Mutating a minibinder against a Reelin domain-containing protein

The binder covers a patch of β-strands, rich in aromatic side chains and bordered by polar loops, on a Reelin domain-containing protein from Endopterygota. All structures and binding outcomes here are computed, and none has been measured.

Target sequence: MLRKVLLVVSFVLSLTTGLPDGAPPDTCVKNNRPNHGKTTSQPIHTLPYQVVASSNVYGPGTTIHVTISGGDVFRGFFIQARDAQTNEWIGEWQQSANTQTIPECSAITHADPKDKVQATLIWQAPSNKQGQVYFTGAVVKDYGTYWTDIIAQIPVYQH

Starting binder sequence: QPAHPKSKAQAERVGRSMGRILRQMAKNGASPEFVADMEDIMMDFYQRALEDMLKEEAEEEAQQ

Backbone model:
């Protein structure tokens, strides 16, 4: 068991370093980028932005809007949708000129690094499931200043 | 089910998509420092997902 876990960890590291199509910058694990000055996320209680989902209930045909706003400007984000009971990566994000999607893990990120005061991200439920959903991720104000493990809030005054 | 890839092939596709997105951010004018922060965020998500996959496999083996 212990050797199998060690072998799987080595396999995973190989995947991140050797992907055939110009894989993610492997700077975290590669020997020719020894350290890019890895930053630390800000304490979550200092988050200056509001990250709000229009609902947490989904069924076929459901669309949910996730809005990042408030505070000062921000330049980037990474948001993923998960089923609240199974933690399954769920649904799809509507692509726009200002965003890039990662359908393989139900995630969405910004397209450009410009200052933003608001982002509205449109999520679409799968056609064959229902349940509750939550949205989690990160917001980047600027280099070295970001918050992770954000959970989108639900509006207090929903009818 | 835990929040992780179903297979090693899906894990590879996720990693490749993250790489394309980081390179596109650089092409769109993001500084190397900003791209590095986004990489750290995405790699943290990716590594947690792979750890969840390993944990589920270990739990299944413990049950036979």
């Amino acid at each position: 068991m212990l050797r199998k876990v060690l072998l799987v960890v080595s396999f995973v590291l190989s995947l991140t370093t050797g992907l055939p199509d110009g894989a993610p910058p492997d700077t975290c694990v590669k020997n020719n980028r020894p350290n890019h000055g890895k930053t630390t996320s800000q304490p979550i209680h200092t988050l200056p932005y509001q990250v709000v989902a229009s609902s947490n209930v989904y069924g076929p045909g459901t669309t949910i809007h996730v809005t990042i706003s408030g505070g000062d400007v921000f330049r980037g984000f990474f948001i993923q949708a998960r089923d609240a009971q199974t933690n399954e990566w769920i649904g799809e994000w509507q692509q726009s000129a200002n965003t890039q999607t990662i359908p393989e893990c139900s995630a969405i990120t910004h397209a450009d690094p410009k200052d933003k005061v608001q982002a509205t991200l449109i999520w679409q439920a799968p056609s064959n499931k229902q349940g509750q959903v939550y949205f989690t991720g990160a917001v980047v104000k600027d280099y070295g200043t970001y918050w992770t493990d954000i959970i989108a809030q639900i509006p207090v005054y929903q009818h | 089910q835990p929040a992780h890839p179903k297979s090693k092939a899906q894990a590879e596709r996720v990693g490749r998509s993250m790489g394309r997105i980081l390179r596109q951010m650089a092409k769109n004018g993001a500084s190397p420092e900003f791209v590095a922060d986004m990489e750290d965020i995405m790699m943290d998500f990716y590594q947690r997902a792979l750890e969840d996959m390993l944990k589920e496999e270990a739990e299944e083996e413990a049950q036979q």

The 64-residue binder has an N-terminal loop followed by two helices. Each mutant alters the binder and is compared with the baseline, the best design so far.

With His4→Lys, Ala9→Glu and Asp37→Glu, the binder likely ranks below the baseline. Loop position 4 loses a faint touch on target Trp89, and position 9 makes no steady contact either way. Glu37, in the second helix, keeps the aspartate's hydrogen bonds to target Thr39 and the Gly144 backbone, and its packing on Tyr143 and Tyr146. The binder shifts, however, perhaps to accommodate the longer side chain, and its Met18 leaves target Phe78.

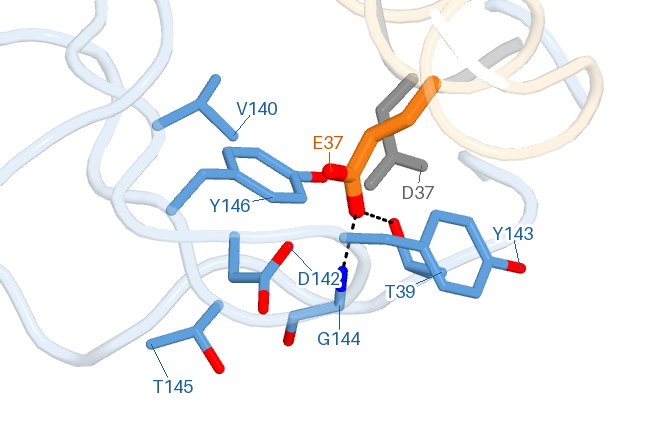
Asp37→Glu near target Thr39, Tyr143, Gly144 and Tyr146, with the old side chain gray, the new one orange and target residues blue. The close-ups each come from a single predicted structure, whose polar contacts are dashed; a bond that most other predictions lack is treated as absent in the text.

For the Asp37→Glu, Met43→Arg and Leu54→Phe mutant, the interface is predicted to bind worse. Glu37 again keeps its partners while the binder moves. Position 43 has no steady contact before or after, and position 54 loses its packing on target Val8. Glutamate at 37 is common to both weakened mutants, which makes it a suspect, although it is never tested alone.

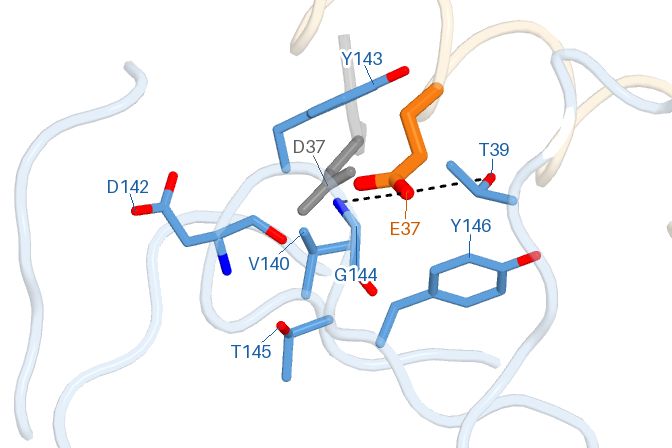
Asp37→Glu beside target Thr39, Tyr143, Gly144 and Tyr146.

Under Gln1→Arg, Met25→Trp and Phe45→Leu, the modelled affinity falls steeply. No reliable complex emerges, so only the old contacts can guide us. Gln1 grazes target Thr86 and Asn87, Met25 in the first helix rests on target His110, and Phe45 in the second spans target Phe78, Gln80, Trp89 and Cys105. A bulky indole may crowd His110, but the three effects cannot be separated.

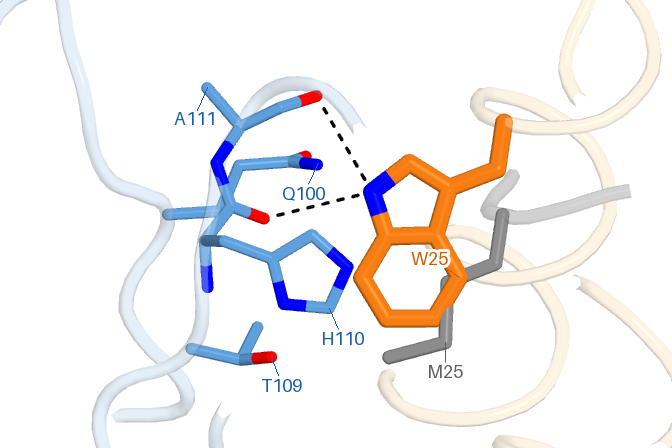
Met25→Trp near target Gln100, Thr109, His110 and Ala111.

For the Pro2→Thr, Gly15→Gln and Ala36→Glu mutant, we would expect weaker binding than the baseline's. Positions 2 and 15 lose light touches on target Asn87 and Pro24. Ala36, in the second helix, lies against target His36, whereas the glutamate merely brushes target Tyr143. That close approach may suit a small side chain.

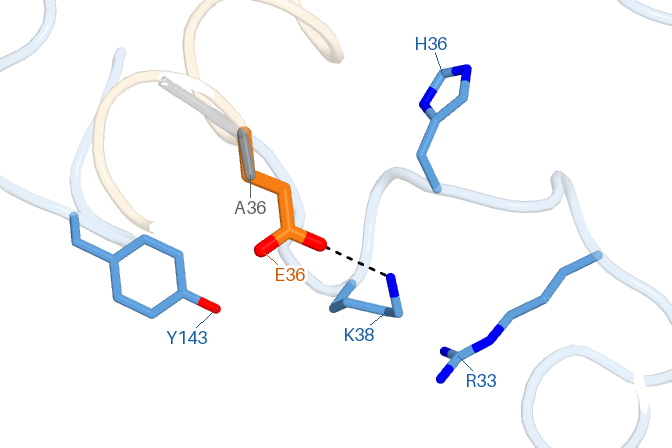
Ala36→Glu near target Arg33, His36 and Tyr143.

After Ala3→Phe, Phe45→Ile and Tyr46→Asp, the predicted affinity is far lower. The binder has no trustworthy placement. In the baseline, Ala3 fits against target Arg82 and Asn87, where a phenyl ring may lack room, and Phe45 covers target Phe78 and Trp89. Tyr46 has no steady target contact, though a charge here could disturb the binder's own fold.

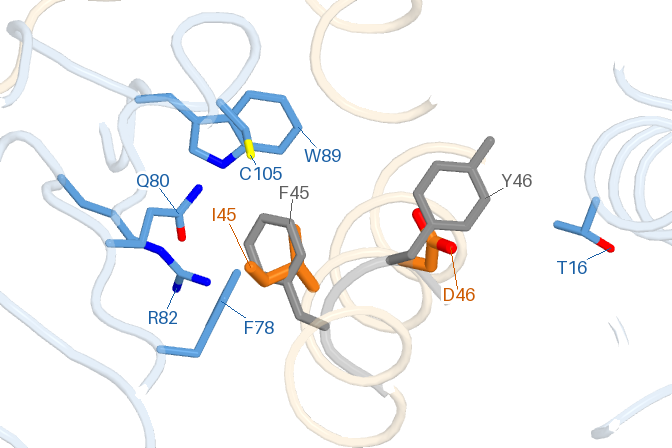
Phe45→Ile and Tyr46→Asp near target Phe78, Gln80, Trp89 and Cys105, with the mutant laid onto the earlier design's pose.

With Lys8→Ser, Glu12→Asp and Met25→Leu, the binder probably ranks beneath the baseline. The shorter residues at 8 and 12, in the first helix, no longer reach target Phe11 and Leu15. Leu25 retains target His110 and adds Asp112, but its hydrocarbon side chain cannot hydrogen-bond to either. Any of these changes may contribute.

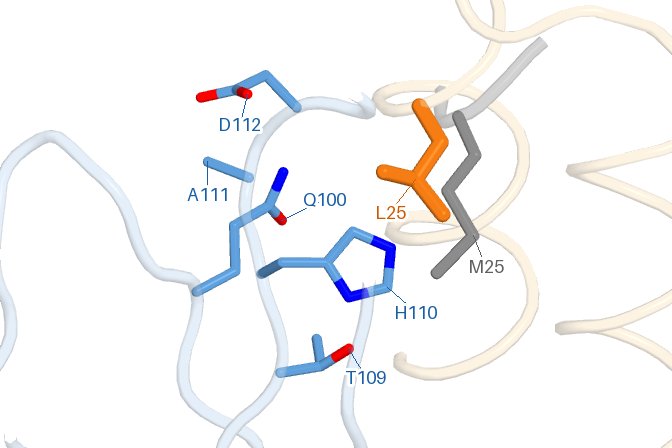
Met25→Leu near target Thr109, His110 and Asp112.

For the Ala3→His mutant, the computed interface binds worse. This single mutation trades alanine's packing on target Arg82 and Asn87 for glancing contacts along the target loop from Thr86 to Trp89. The larger ring apparently cannot settle where the methyl group fits.

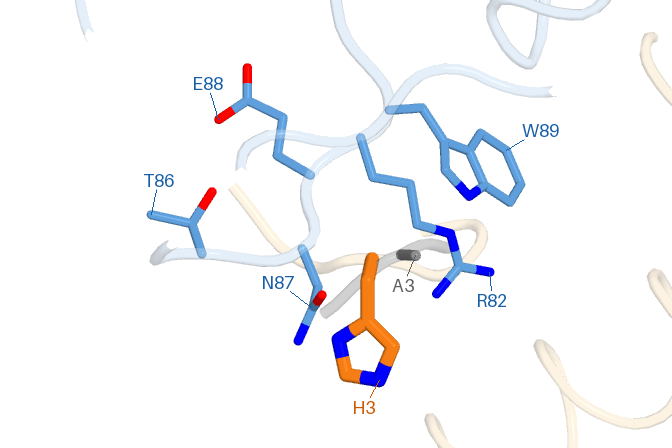
Ala3→His near target Arg82, Asn87, Glu88 and Trp89.

Under Met25→Gln, the predicted affinity moves upward. Methionine only packs on target His110. Glutamine keeps that packing and adds hydrogen bonds to target Thr109 and the His110 backbone. Similar in length but tipped with an amide, it seems to satisfy polar groups that methionine and leucine leave unused. The gain belongs to this one mutation, and Gln25 enters the baseline.

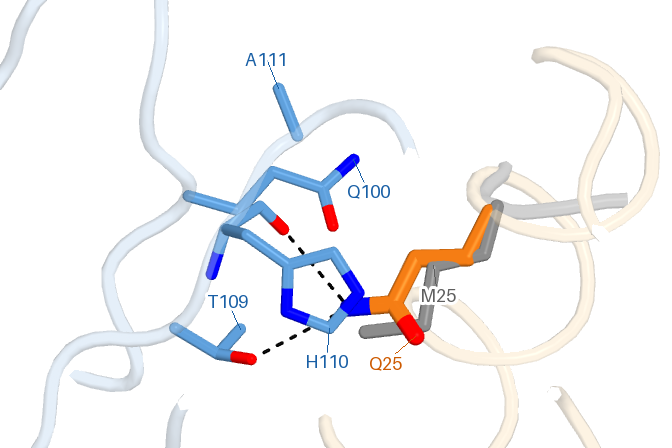
Met25→Gln beside target Thr109, His110 and Ala111.

For the Pro5→Met, Arg13→Lys and Ile41→Val mutant, binding is expected to be much weaker. Position 5 still meets target Trp89, and position 13 still grazes target Glu104. Val41, in the second helix, keeps isoleucine's partners, target Phe78, Ala138 and Tyr146, though with one carbon fewer it may fill their pocket less well. The binder shifts and its N-terminal loop loses contacts, but these changes do not clearly explain so large a drop.

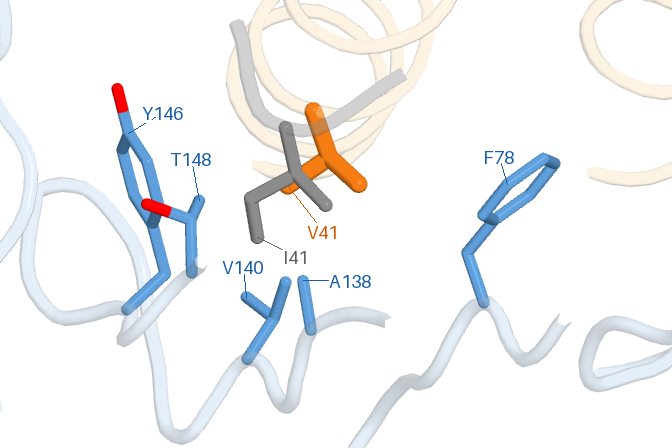
Ile41→Val among target Phe78, Ala138, Val140 and Tyr146.

After Pro5→Ile, Met42→His and Phe45→Trp, the modelled affinity is much lower. Ile5 stays on target Trp89. Trp45 keeps phenylalanine's neighbours and even hydrogen-bonds to target Gln80, while His42 holds target Phe78 but loses Thr109. A polar ring may suit Phe78 less well than flexible methionine does. Evidently, an added hydrogen bond does not guarantee a better prediction.

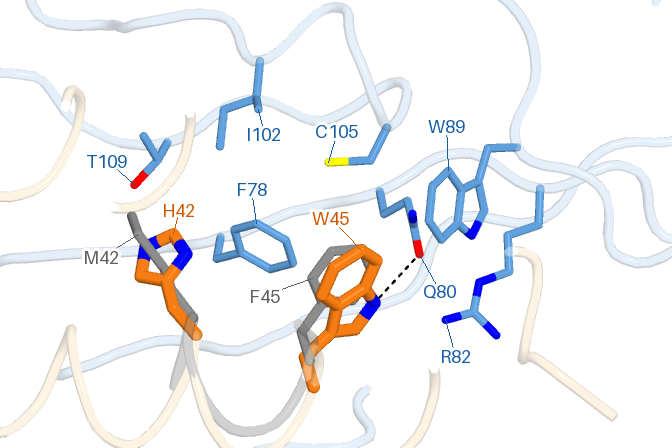
Phe45→Trp and Met42→His near target Phe78, Gln80, Trp89 and Thr109.

With His4→Val, Asp37→Trp and Asp40→Tyr, the binder likely ranks far below the baseline. No dependable binding mode is found. His4 only skims target Trp89, but Asp37 hydrogen-bonds to target Thr39 and Gly144, and Asp40 forms a salt bridge with target Arg33. Replacing both carboxylates with large aromatic rings plausibly dismantles this polar anchor.

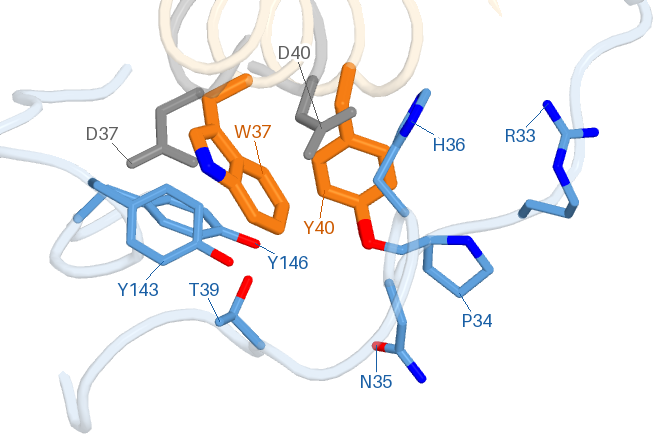
Asp37→Trp and Asp40→Tyr near target Arg33, Thr39, Tyr143 and Tyr146.

For the Pro5→Phe, Phe45→Val and Leu54→Glu mutant, the interface is predicted to bind better. Phe5 takes over proline's contact with target Trp89, offering it a broad aromatic face. Val45 keeps only target Phe78, and position 54, already off the target in this baseline, stays off. The binder resettles, bringing its Ala3 onto Trp89 and its Ser17 onto target Ile102. The ring gained at 5 may compensate for the one lost at 45, though no mutation is isolated. All three are carried forward.

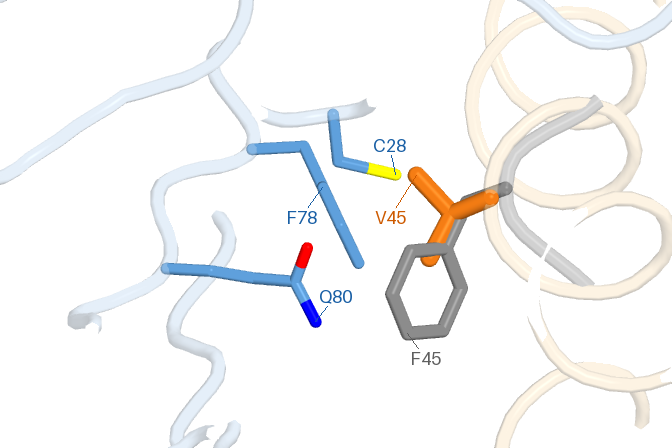
Phe45→Val near target Cys28, Phe78 and Gln80, with the old binder laid onto the new pose.

Under Lys8→Ile, Met38→Asn and Arg48→His, the computed affinity drops sharply. The complex can no longer be placed with confidence. Of the three original residues, only Met38, in the second helix, makes a steady contact, with target His110. Replacing it with short, polar asparagine is therefore a plausible cause, though unproven.

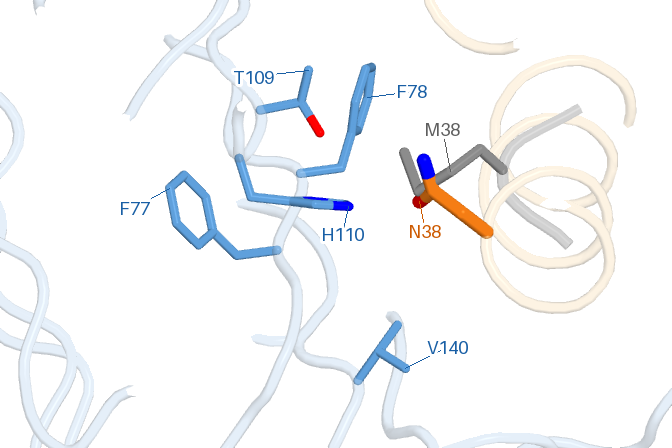
Met38→Asn near target Phe78, Thr109, His110 and Val140.

For the Arg48→Met mutant, we would expect binding on par with the baseline's. Neither side chain steadily touches the target from this second-helix position, so its charge appears dispensable in the present baseline. The mutation is not kept.

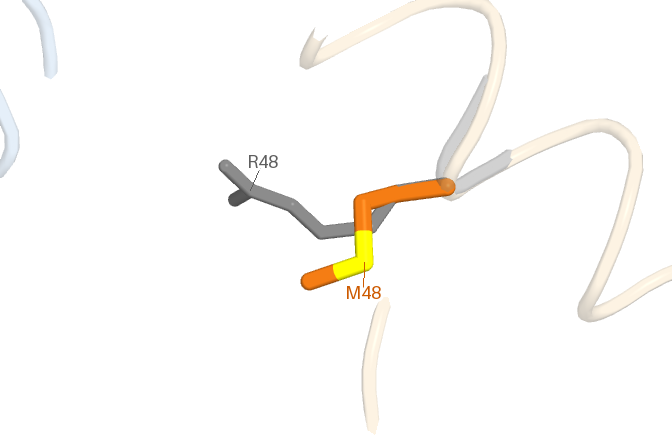
Arg48→Met, with the old binder laid onto the new pose and no target residue close enough to draw.

After Phe5→Pro, Arg16→Ala and Val45→Ile, the predicted affinity is lower. Pro5 still meets target Trp89, and Ile45 still meets target Phe78. Ala16 brushes target Leu19 and Gly22, where arginine had no steady contact. The binder moves, and its Ser17 leaves target Ile102 to hydrogen-bond with Glu104. The result is consistent with Phe5 and Val45 working as a pair, without proving it.

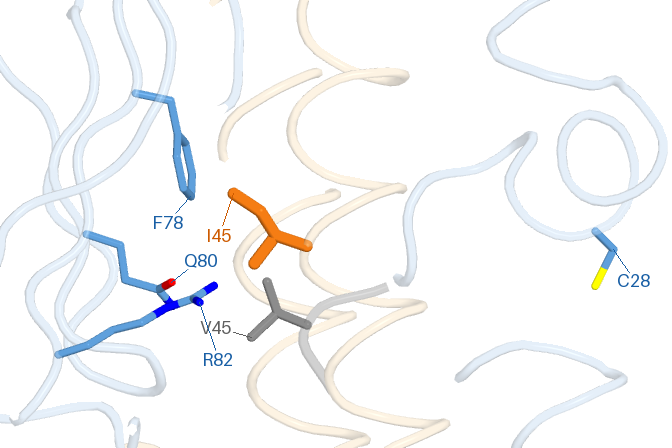
Val45→Ile near target Cys28, Phe78, Gln80 and Arg82.

With Ser17→Ala, Arg48→Gln and Asp52→Ala, the binder likely ranks above the baseline. Ala17, in the first helix, packs on target Ile102 as serine does, but presents no hydroxyl to that nonpolar surface. Positions 48 and 52 have no steady contacts before or after. The binder shifts, and its Arg13 now packs on target Glu104. Both alanines may also steady their helices, so the credit cannot be assigned. All three mutations join the baseline.

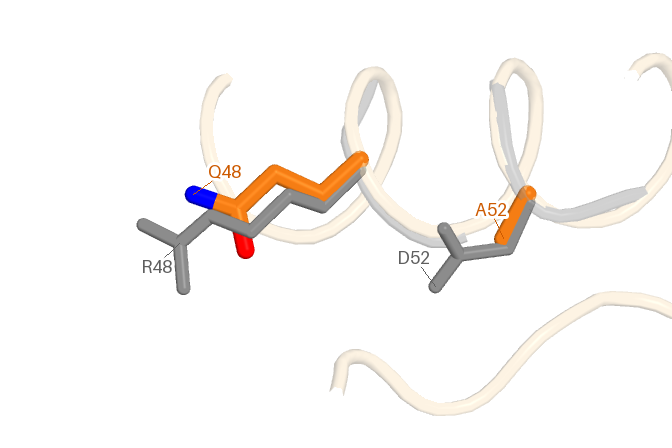
Arg48→Gln and Asp52→Ala, with the old binder laid onto the new pose and no target residue close enough to draw.

For the Ala3→Met, Glu33→Ala and Tyr46→Phe mutant, the modelled interface binds worse. Met3 reaches target Glu88 as well as Trp89, Ala33 keeps target Tyr143 but loses His36, and position 46 still has no steady contact. As the binder moves, target Glu104 loses its backbone hydrogen bond with binder Gln10 and its salt bridge with binder Arg13. These polar losses may outweigh the added packing.

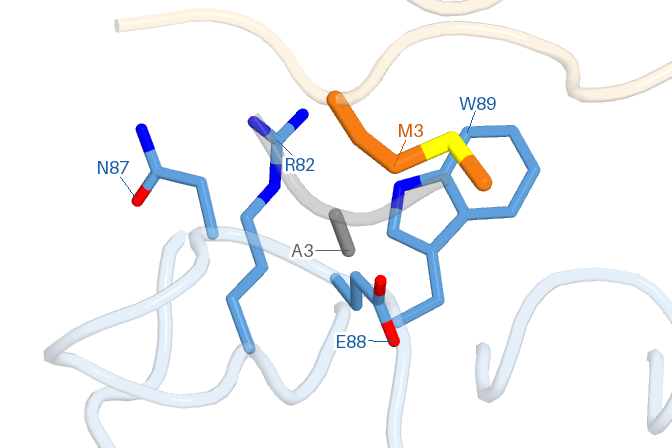
Ala3→Met near target Arg82, Asn87, Glu88 and Trp89.

The best design carries Pro5→Phe, Ser17→Ala, Met25→Gln, Phe45→Val, Arg48→Gln, Asp52→Ala and Leu54→Glu. It is predicted to bind far better than the starting design, and its interface is modelled with confidence.

Final binder sequence: QPAHFKSKAQAERVGRAMGRILRQQAKNGASPEFVADMEDIMMDVYQQALEAMEKEEAEEEAQQ

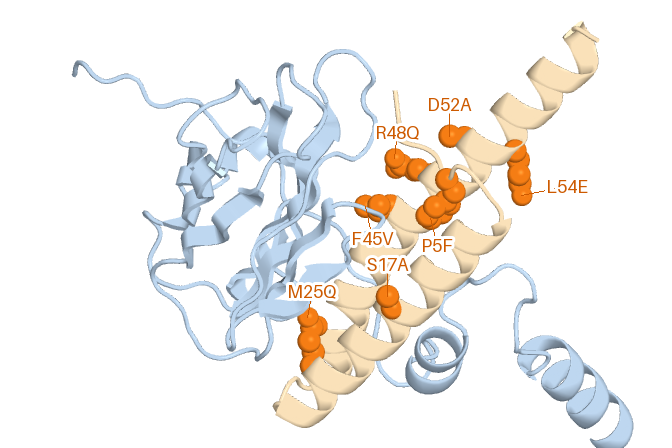
The whole final complex, with the target pale blue, the binder pale orange and side chains that differ from the start shown as orange spheres.

On this target, the predictions favor a nonpolar centre with well-fitted polar edges. In the centre, binder Ile41 and Met42 cover target Phe78, binder Phe34 and Met38 meet target His110, and binder Ala17 and Ile21 rest on target Ile102. Binder Phe5 covers target Trp89, in company with a small valine at 45. At the edges, the clearest preference is for binder Gln25, whose amide hydrogen-bonds to target Thr109 and His110. Binder Asp37 reaches target Thr39 and Gly144, binder Asp40 pairs with target Arg33, and binder Gln10 and Arg13 hold target Glu104.

The predictions disfavor enlarging binder Ala3. More tentatively, since these changes never come alone, they disfavor larger residues at binder positions 36 and 37, aromatic rings at 25 and 40, polar residues at 38 and 42, and a shorter side chain at 41. Binder position 48, which ends up clear of the target, appears more forgiving.